The starting design is a nanobody of 113 residues that has no well-defined position on its target, an anti-sigma factor antagonist from Pseudonocardiaceae. All structures and binding effects described here are computed predictions, and none is an experimental finding.

The target has this sequence: MVAAPDFLDPPGDLLRIRRELADGAVVLRVAGDVDLSTAGKLSEQLRGARDFVVPPAPVIADLDEVEFLGSAGLMALVQENEACRQRGLTLRIVSSSRLVVRAISVAGLAEVLPVLPTVQAALTMT

The nanobody starts from this one: DVQLQASGGGSVQAGGSLRLSCVASQNVDIFYLLGWYRQVPGSQRERVALIYLGEIEYAGSVEGRFTISRDNAKNSIYLQMNNLKPEDSAVYYCRAATDFSYWGQGTQVTVSS

Predicted structure:
Amino acid sequence: MVAAPDFLDPPGDLLRIRRELADGAVVLRVAGDVDLSTAGKLSEQLRGARDFVVPPAPVIADLDEVEFLGSAGLMALVQENEACRQRGLTLRIVSSSRLVVRAISVAGLAEVLPVLPTVQAALTMT
Amino acid sequence: DVQLQASGGGSVQAGGSLRLSCVASQNVDIFYLLGWYRQVPGSQRERVALIYLGEIEYAGSVEGRFTISRDNAKNSIYLQMNNLKPEDSAVYYCRAATDFSYWGQGTQVTVSS
């Protein structure tokens, strides 16, 4: 269903994150801009999701509605990916967006932050 | 600290053309995202055209009709809009981004059938 942004999203919010549970995984649906001013919010939500899940259930960052992924956002993802790995947890990144895939690739992070095409693929990966 | 000024909107009949301009307060070659977005009241802002990390992308609804370009000497980005349709009516915003995102004030485009 189409949600009107003026009813659900406050004016001026650059980053919005919804949290969903699926098969024990936490799925963070990330929309808008991840830049220097918003990356802290992303880090906080990733950390909360990491603290919630129980292995082997992953944390899934769905970036399909991300409109900009800057260097601060990339670093937040790298740091939380490492935090998950150190705890025996898994962070999976989802996007079909060329914007997200290219931002990760140009930064040289494609092997550190592999991108899956859908949340379903991220849920079924072992 | 980066200011963007969008202009060039107006009213045009369907099938017509408009060229939007956006002048930045500093050199546009420092930004790794330059783009045009549009918004109809009550809807989310839609990506229209981007220059991002050396590649150009268009929304499917405007591909083949719109062209984004930049002129580094004039600190400007442009959106050439051809074969305009009533569905293209919106407020158009330019954007430039590095580690921060900067937005221009909108310029209204109205396409009459």

Residues are numbered sequentially along each chain, without an antibody numbering scheme. Each candidate is made from the best design so far and compared with it.

The first candidate, Y52H in CDR2, gives a large gain in predicted affinity. The nanobody now takes a definite position, with H52 lying against target L99 and R102 and forming a hydrogen bond to the arginine. Histidine offers a compact ring with polar nitrogens, which plausibly suits a helical surface where a leucine sits beside a charged side chain. H52 is carried forward.

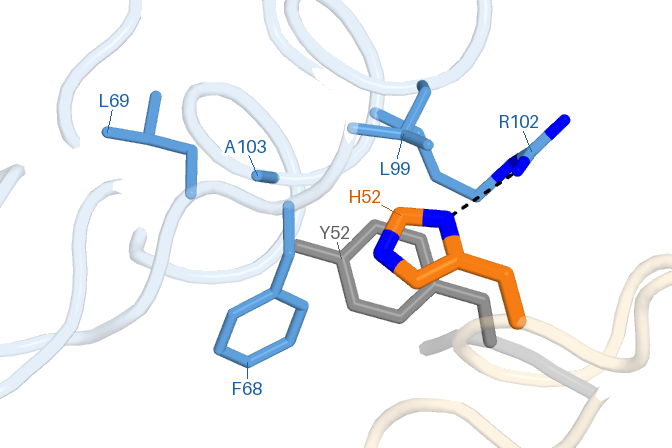
Y52H is shown with target F68, L69, L99, R102 and A103, with the old side chain in gray, the new one in orange and target residues in blue. Dashes in these pictures mark polar contacts in a single prediction; the description keeps to bonds found in a majority of the models.

If E57Y in CDR2 and A97R in CDR3 are made together, the nanobody is predicted to bind far worse. Beforehand, E57 forms a salt bridge with target R102 and A97 rests on target F68, whereas the candidate cannot be placed reliably. Removing the acid and crowding a large cation against the aromatic ring could both do harm, and this pair does not separate the two effects.

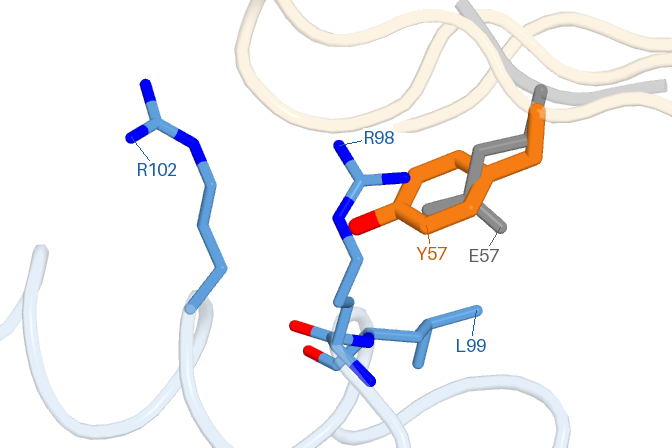
E57Y is shown with target R98, L99 and R102.

With T98G and F100G applied in CDR3, modelled binding is greatly reduced. Position 98 only grazes target F68 in either form. F100, however, lies against target L36 and S37, and the glycine that replaces it makes just a faint contact with target D35. Losing the ring's packing surface is a likely cost, although two glycines may also loosen the loop.

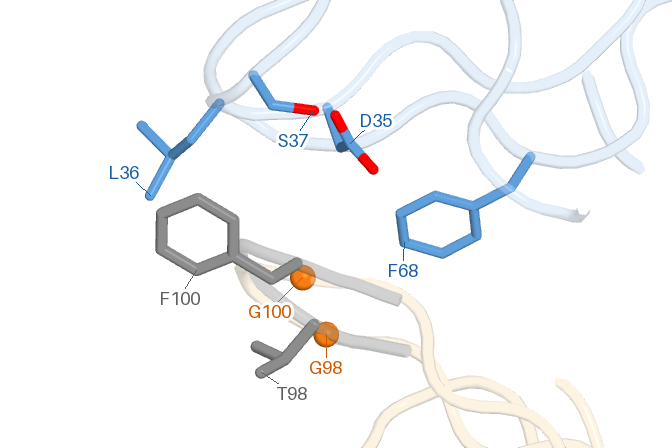
F100G and T98G are shown with target D35, L36, S37 and F68.

For predicted binding, T98G alone is beneficial. The threonine brushes target F68, and the glycine brushes both F68 and D35, a difference too small to explain the gain. Glycine may let CDR3 adopt a more comfortable backbone shape. The result also points to F100G as the damaging member of the previous pair. G98 joins H52 in the best design so far.

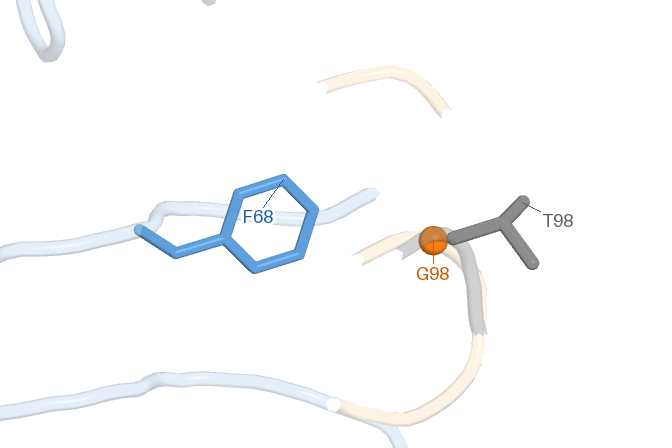
T98G is shown beside target F68.

The computed outcome for L53E in CDR2, set against the best design so far, is a loss. Leucine covers target R102, A103 and V106, while glutamate reaches only R102 and V106. Nearby, binder H52 picks up the contact with A103, and binder E57 leaves target R98. The new acid forms no salt bridge despite the neighboring arginine, which suggests that this patch of helix is better matched by a nonpolar side chain.

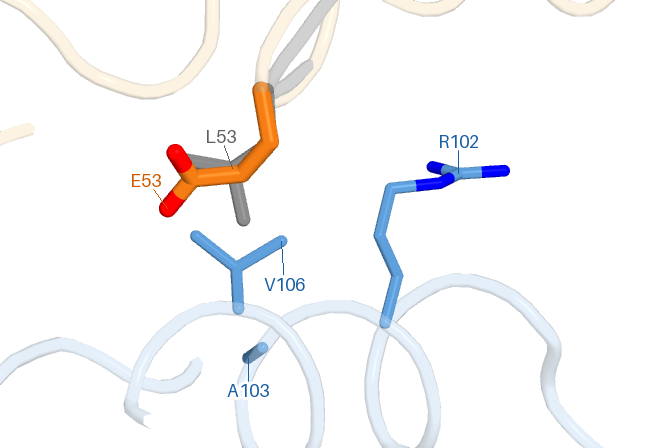
L53E is shown with target R102, A103 and V106.

The nanobody with L50Q in CDR2 is expected to bind less tightly than the best design so far. Both side chains make only glancing contact with target L99, so the direct contacts explain little. Elsewhere, target E67 loses its salt bridge with binder R47 and the hydrogen bond from binder R95 to its backbone. The leucine may help to shape the binding face indirectly, and it is retained.

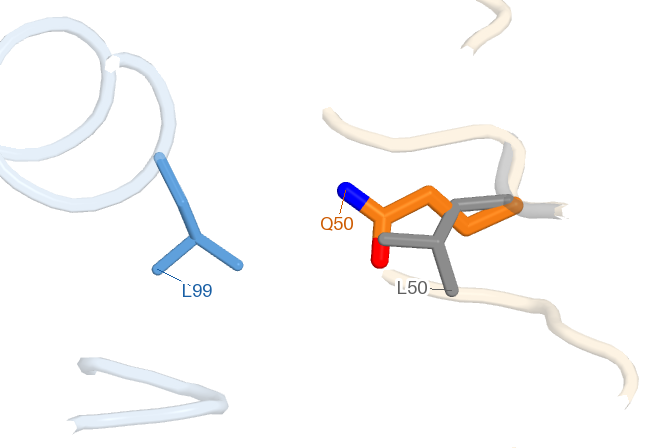
L50Q is shown beside target L99, with the old binder laid onto the new pose.

Candidate H52K brings a large loss of predicted affinity. Histidine contacts target L99 and R102 and hydrogen-bonds to the latter, but with lysine the nanobody has no dependable placement. A flexible, positively charged chain is probably a poor substitute for a largely neutral ring next to an arginine.

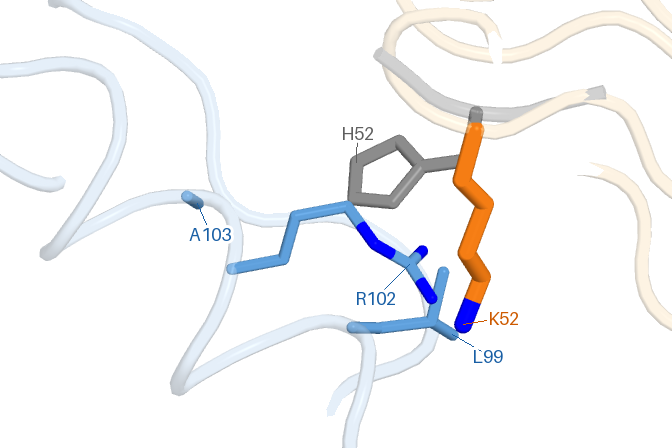
H52K is shown with target L99, R102 and A103, with the variant laid onto the earlier design's pose.

If S101D is made in CDR3, the nanobody is expected to bind much more weakly. S101 forms a hydrogen bond to target D33 and another, through the backbone, to target D35. With aspartate there, no clear binding arrangement emerges. The substitution brings a negative charge up to two acidic residues, so repulsion and the loss of the hydroxyl donor are reasonable explanations.

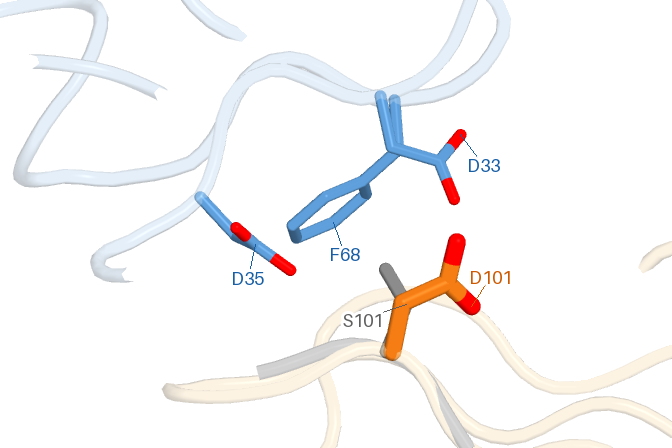
S101D is shown with target D33, D35 and F68, with the variant laid onto the earlier design's pose.

With L33A applied in CDR1, predicted binding falls sharply. Leucine and alanine both touch target F68, and the one contact lost is between binder E57 and target R98, so the pattern of contacts hardly accounts for so large an effect. A methyl group presumably covers much less of the aromatic ring than a leucine does, even though the two residues still meet.

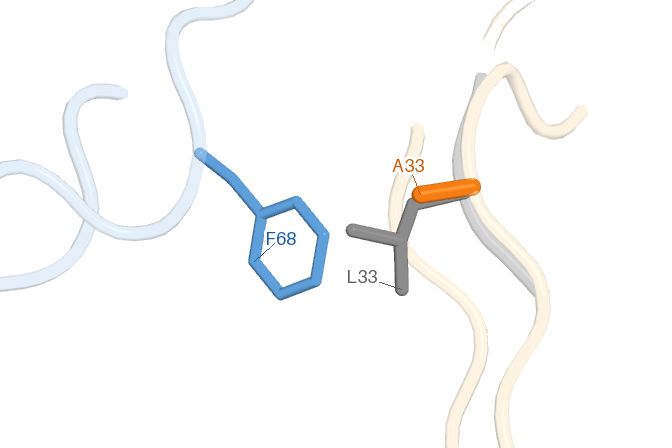
L33A is shown beside target F68, with the old binder laid onto the new pose.

For modelled binding, H52F is strongly detrimental. Phenylalanine still lies against target L99 and R102 but cannot supply histidine's hydrogen bond. The arginine changes partners on the binder, losing its salt bridge with E57 while gaining one with E55 and a hydrogen bond to the L53 backbone. Binder R47 also parts from target E67, and binder L53 from target A103. A ring alone appears insufficient to preserve this network.

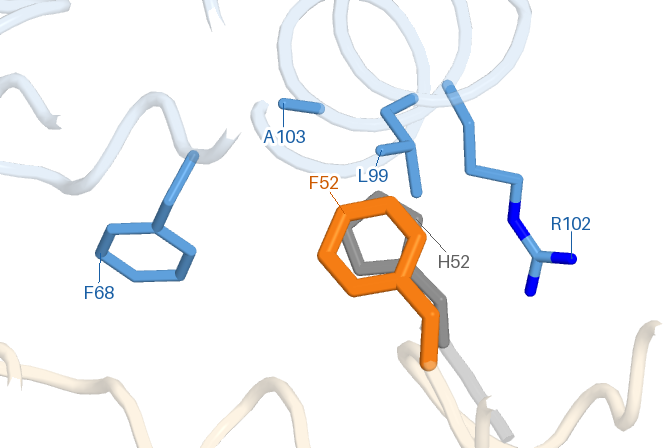
H52F is shown with target F68, L99, R102 and A103.

The predicted outcome for H52Y, which restores the starting residue, is a large loss against the best design so far. Tyrosine gives up target R102, lying instead against target F68 and L99 and hydrogen-bonding to the L99 backbone. The nanobody shifts, so that its E55 pairs with R102 and its R95 loses the hydrogen bond to the backbone of target E67. The longer side chain seems to put its polar group in a less useful place than histidine does.

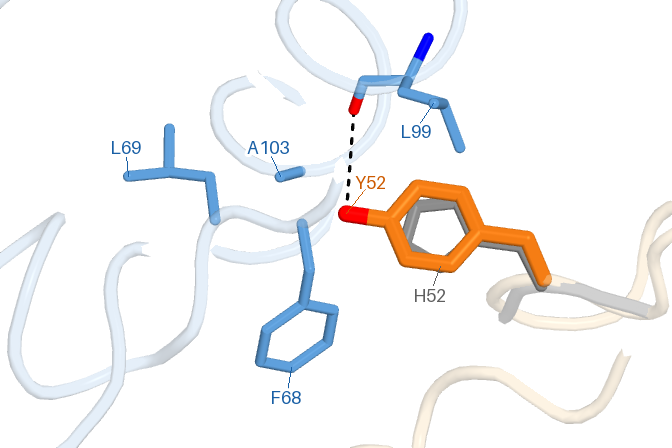
H52Y is shown with target F68, L69, L99 and A103, with the old binder laid onto the new pose.

The nanobody with E57Y alone is predicted to bind far less tightly than the best design so far. Glutamate touches target R98 and forms a salt bridge with R102, whereas tyrosine lies against target R98 and L99 with no charge to offer. The nanobody moves, H52 loses its hold on R102, and binder R95 loses its bond to the backbone of target E67. New links to R102 from binder E55 and the L53 backbone do not make up the difference. E57 probably helps to hold the arginine where H52 can meet it.

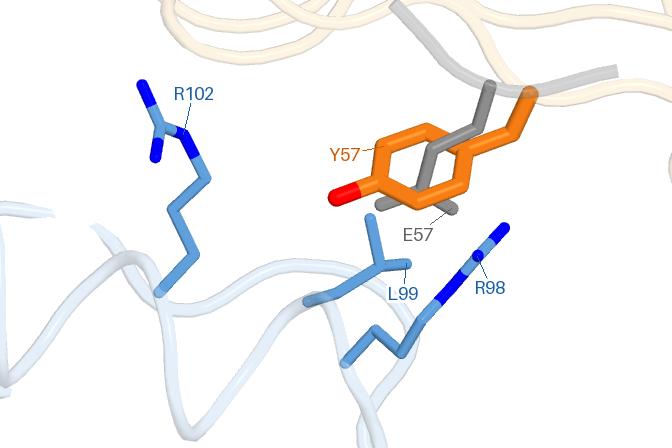
E57Y is shown with target R98, L99 and R102.

The candidate combining V28L and Y32I in CDR1 gives a gain in predicted affinity. Position 28 has no lasting contact with the target as either valine or leucine, and position 32 rests on target F68 both before and after. Isoleucine may fit that ring more neatly, or L28 may settle the loop from within, but the contacts do not decide the matter and neither substitution is tested alone. Both are carried forward.

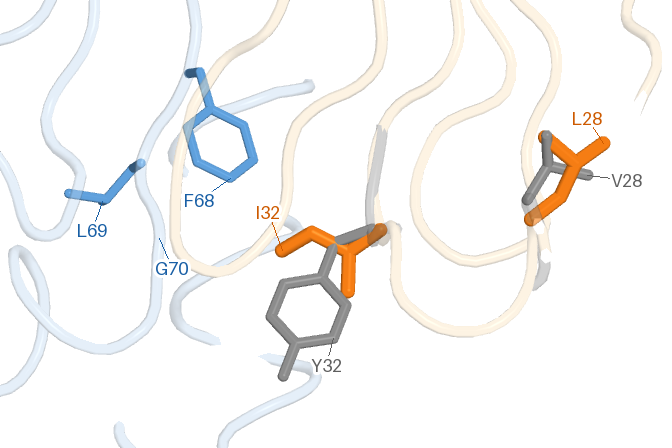
Y32I and V28L are shown with target F68, L69 and G70, with the old binder laid onto the new pose.

If E57D in CDR2 and S101F in CDR3 are made together, computed binding is far worse. D57 forms salt bridges with both target R98 and R102, where glutamate pairs only with R102. F101 keeps the backbone hydrogen bond to target D35 and lies against target L14, D33 and D35, while binder L50 gains contact with target L99. Serine's hydrogen bond to D33 is gone, however. Covering acidic groups with a nonpolar ring may be costly, as may shortening the acid at position 57, so a busier interface need not be a better one.

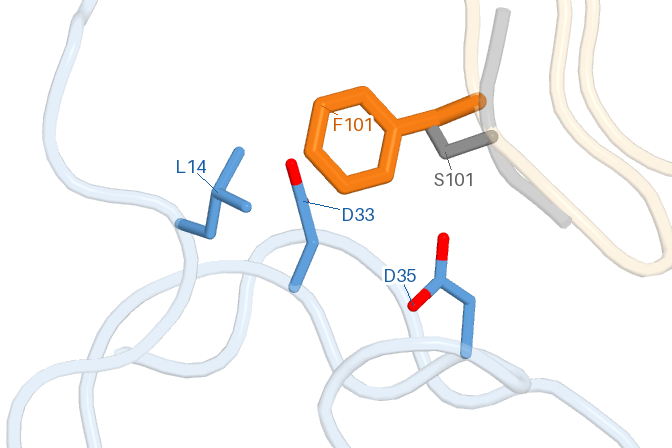
S101F is shown with target L14, D33 and D35.

With R95V applied in CDR3, predicted binding is roughly maintained. In the best design so far, R95 forms a salt bridge with target D33, and valine makes no persistent contact in its place. The nanobody shifts, and its W103 now hydrogen-bonds to D33. Target E67 exchanges binder R47 for R45 as its salt-bridge partner and also meets binder Y37. These replacements appear to offset the losses, but with no clear gain the design keeps R95.

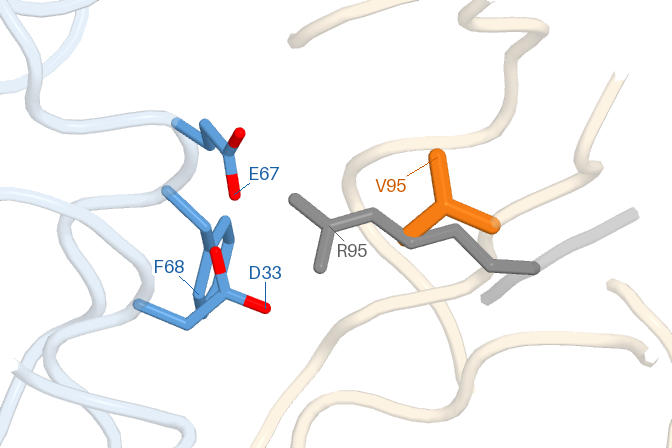
R95V is shown with target D33, E67 and F68.

For predicted binding, the combination of H52D in CDR2 and G98S in CDR3 is highly detrimental. Aspartate forms a salt bridge with target R102 but lacks histidine's packing against L99 and R102, and binder L53 loses target A103. At position 98, glycine skims target F68 and G70, and serine skims only F68. The missing ring could outweigh the new charge pair, or serine could restrict the loop, and the two effects cannot be separated here.

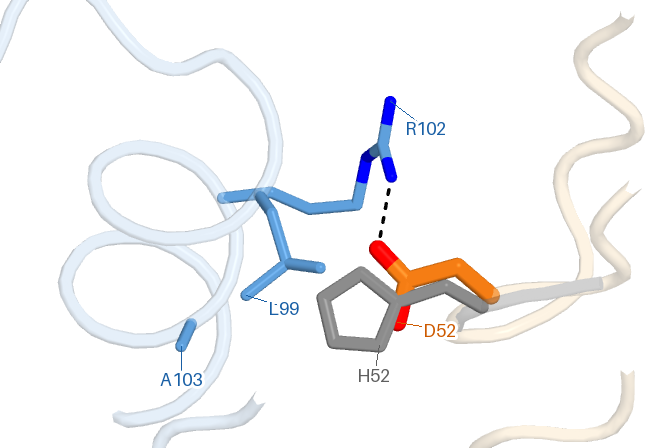
H52D is shown with target L99, R102 and A103.

The modelled outcome for D99R with S101W, both in CDR3, is a large loss relative to the best design so far. D99 lies against target L36 and shares a backbone-to-backbone hydrogen bond with it, while S101 bonds to target D33 and D35. The candidate has no reliable position on the target. Either bulky replacement might prevent the close approach of the two loops that these bonds require.

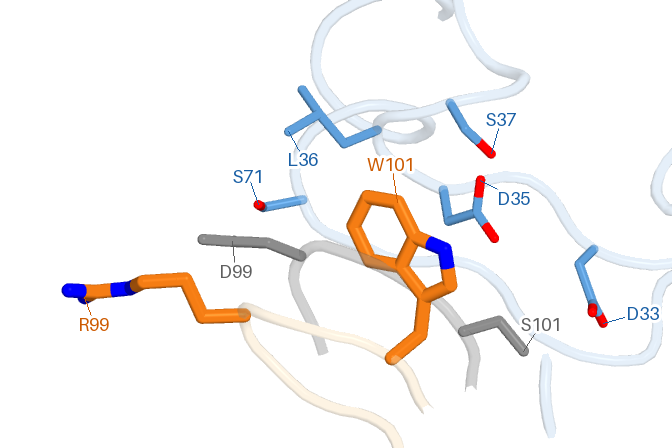
S101W and D99R are shown with target D33, D35, L36, S37 and S71.

The best design overall carries V28L, Y32I, Y52H and T98G. It is predicted to bind far better than the starting nanobody, and its interface is modelled with confidence.

Its sequence is: DVQLQASGGGSVQAGGSLRLSCVASQNLDIFILLGWYRQVPGSQRERVALIHLGEIEYAGSVEGRFTISRDNAKNSIYLQMNNLKPEDSAVYYCRAAGDFSYWGQGTQVTVSS

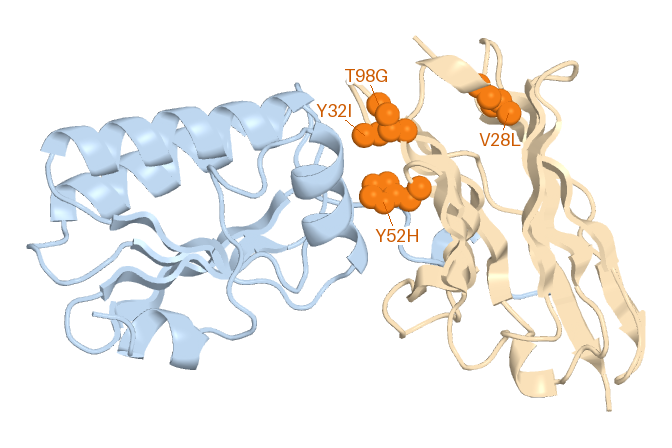
The whole final complex is shown with the target in pale blue, the binder in pale orange and the side chains that differ from the start as orange spheres.

The predictions favor a binder that engages three neighboring parts of this target. On the helix bearing target L99, R102, A103 and V106, they favor histidine at binder position 52 for packing and hydrogen bonding together, a nonpolar leucine at 53, and glutamate at 57 to pair with the arginine, which binder E55 also touches. Lysine, phenylalanine or tyrosine at 52, glutamate at 53 and tyrosine at 57 are each disfavored, as is glutamine in place of the nearby L50.

Around target F68, the preferred binder surface is aliphatic, made of I32, L33 and A97, and position 33 needs more bulk than alanine provides. I32 is favored in company with L28, although their separate contributions are unknown.

Along the target loop from D33 to S37, the predictions favor a closely fitting CDR3, with glycine at 98, a backbone hydrogen bond from D99, an aromatic ring at 100 and a small hydrogen-bond donor at 101. An acid at 101 is best avoided, and large aromatic residues there fare badly in the pairs tested. The salt bridges from binder R47 to target E67 and from binder R95 to target D33 appear replaceable when other contacts take over. Across the interface, the predictions favor preserving the fit around target R102, F68 and the acidic loop over simply adding contacts.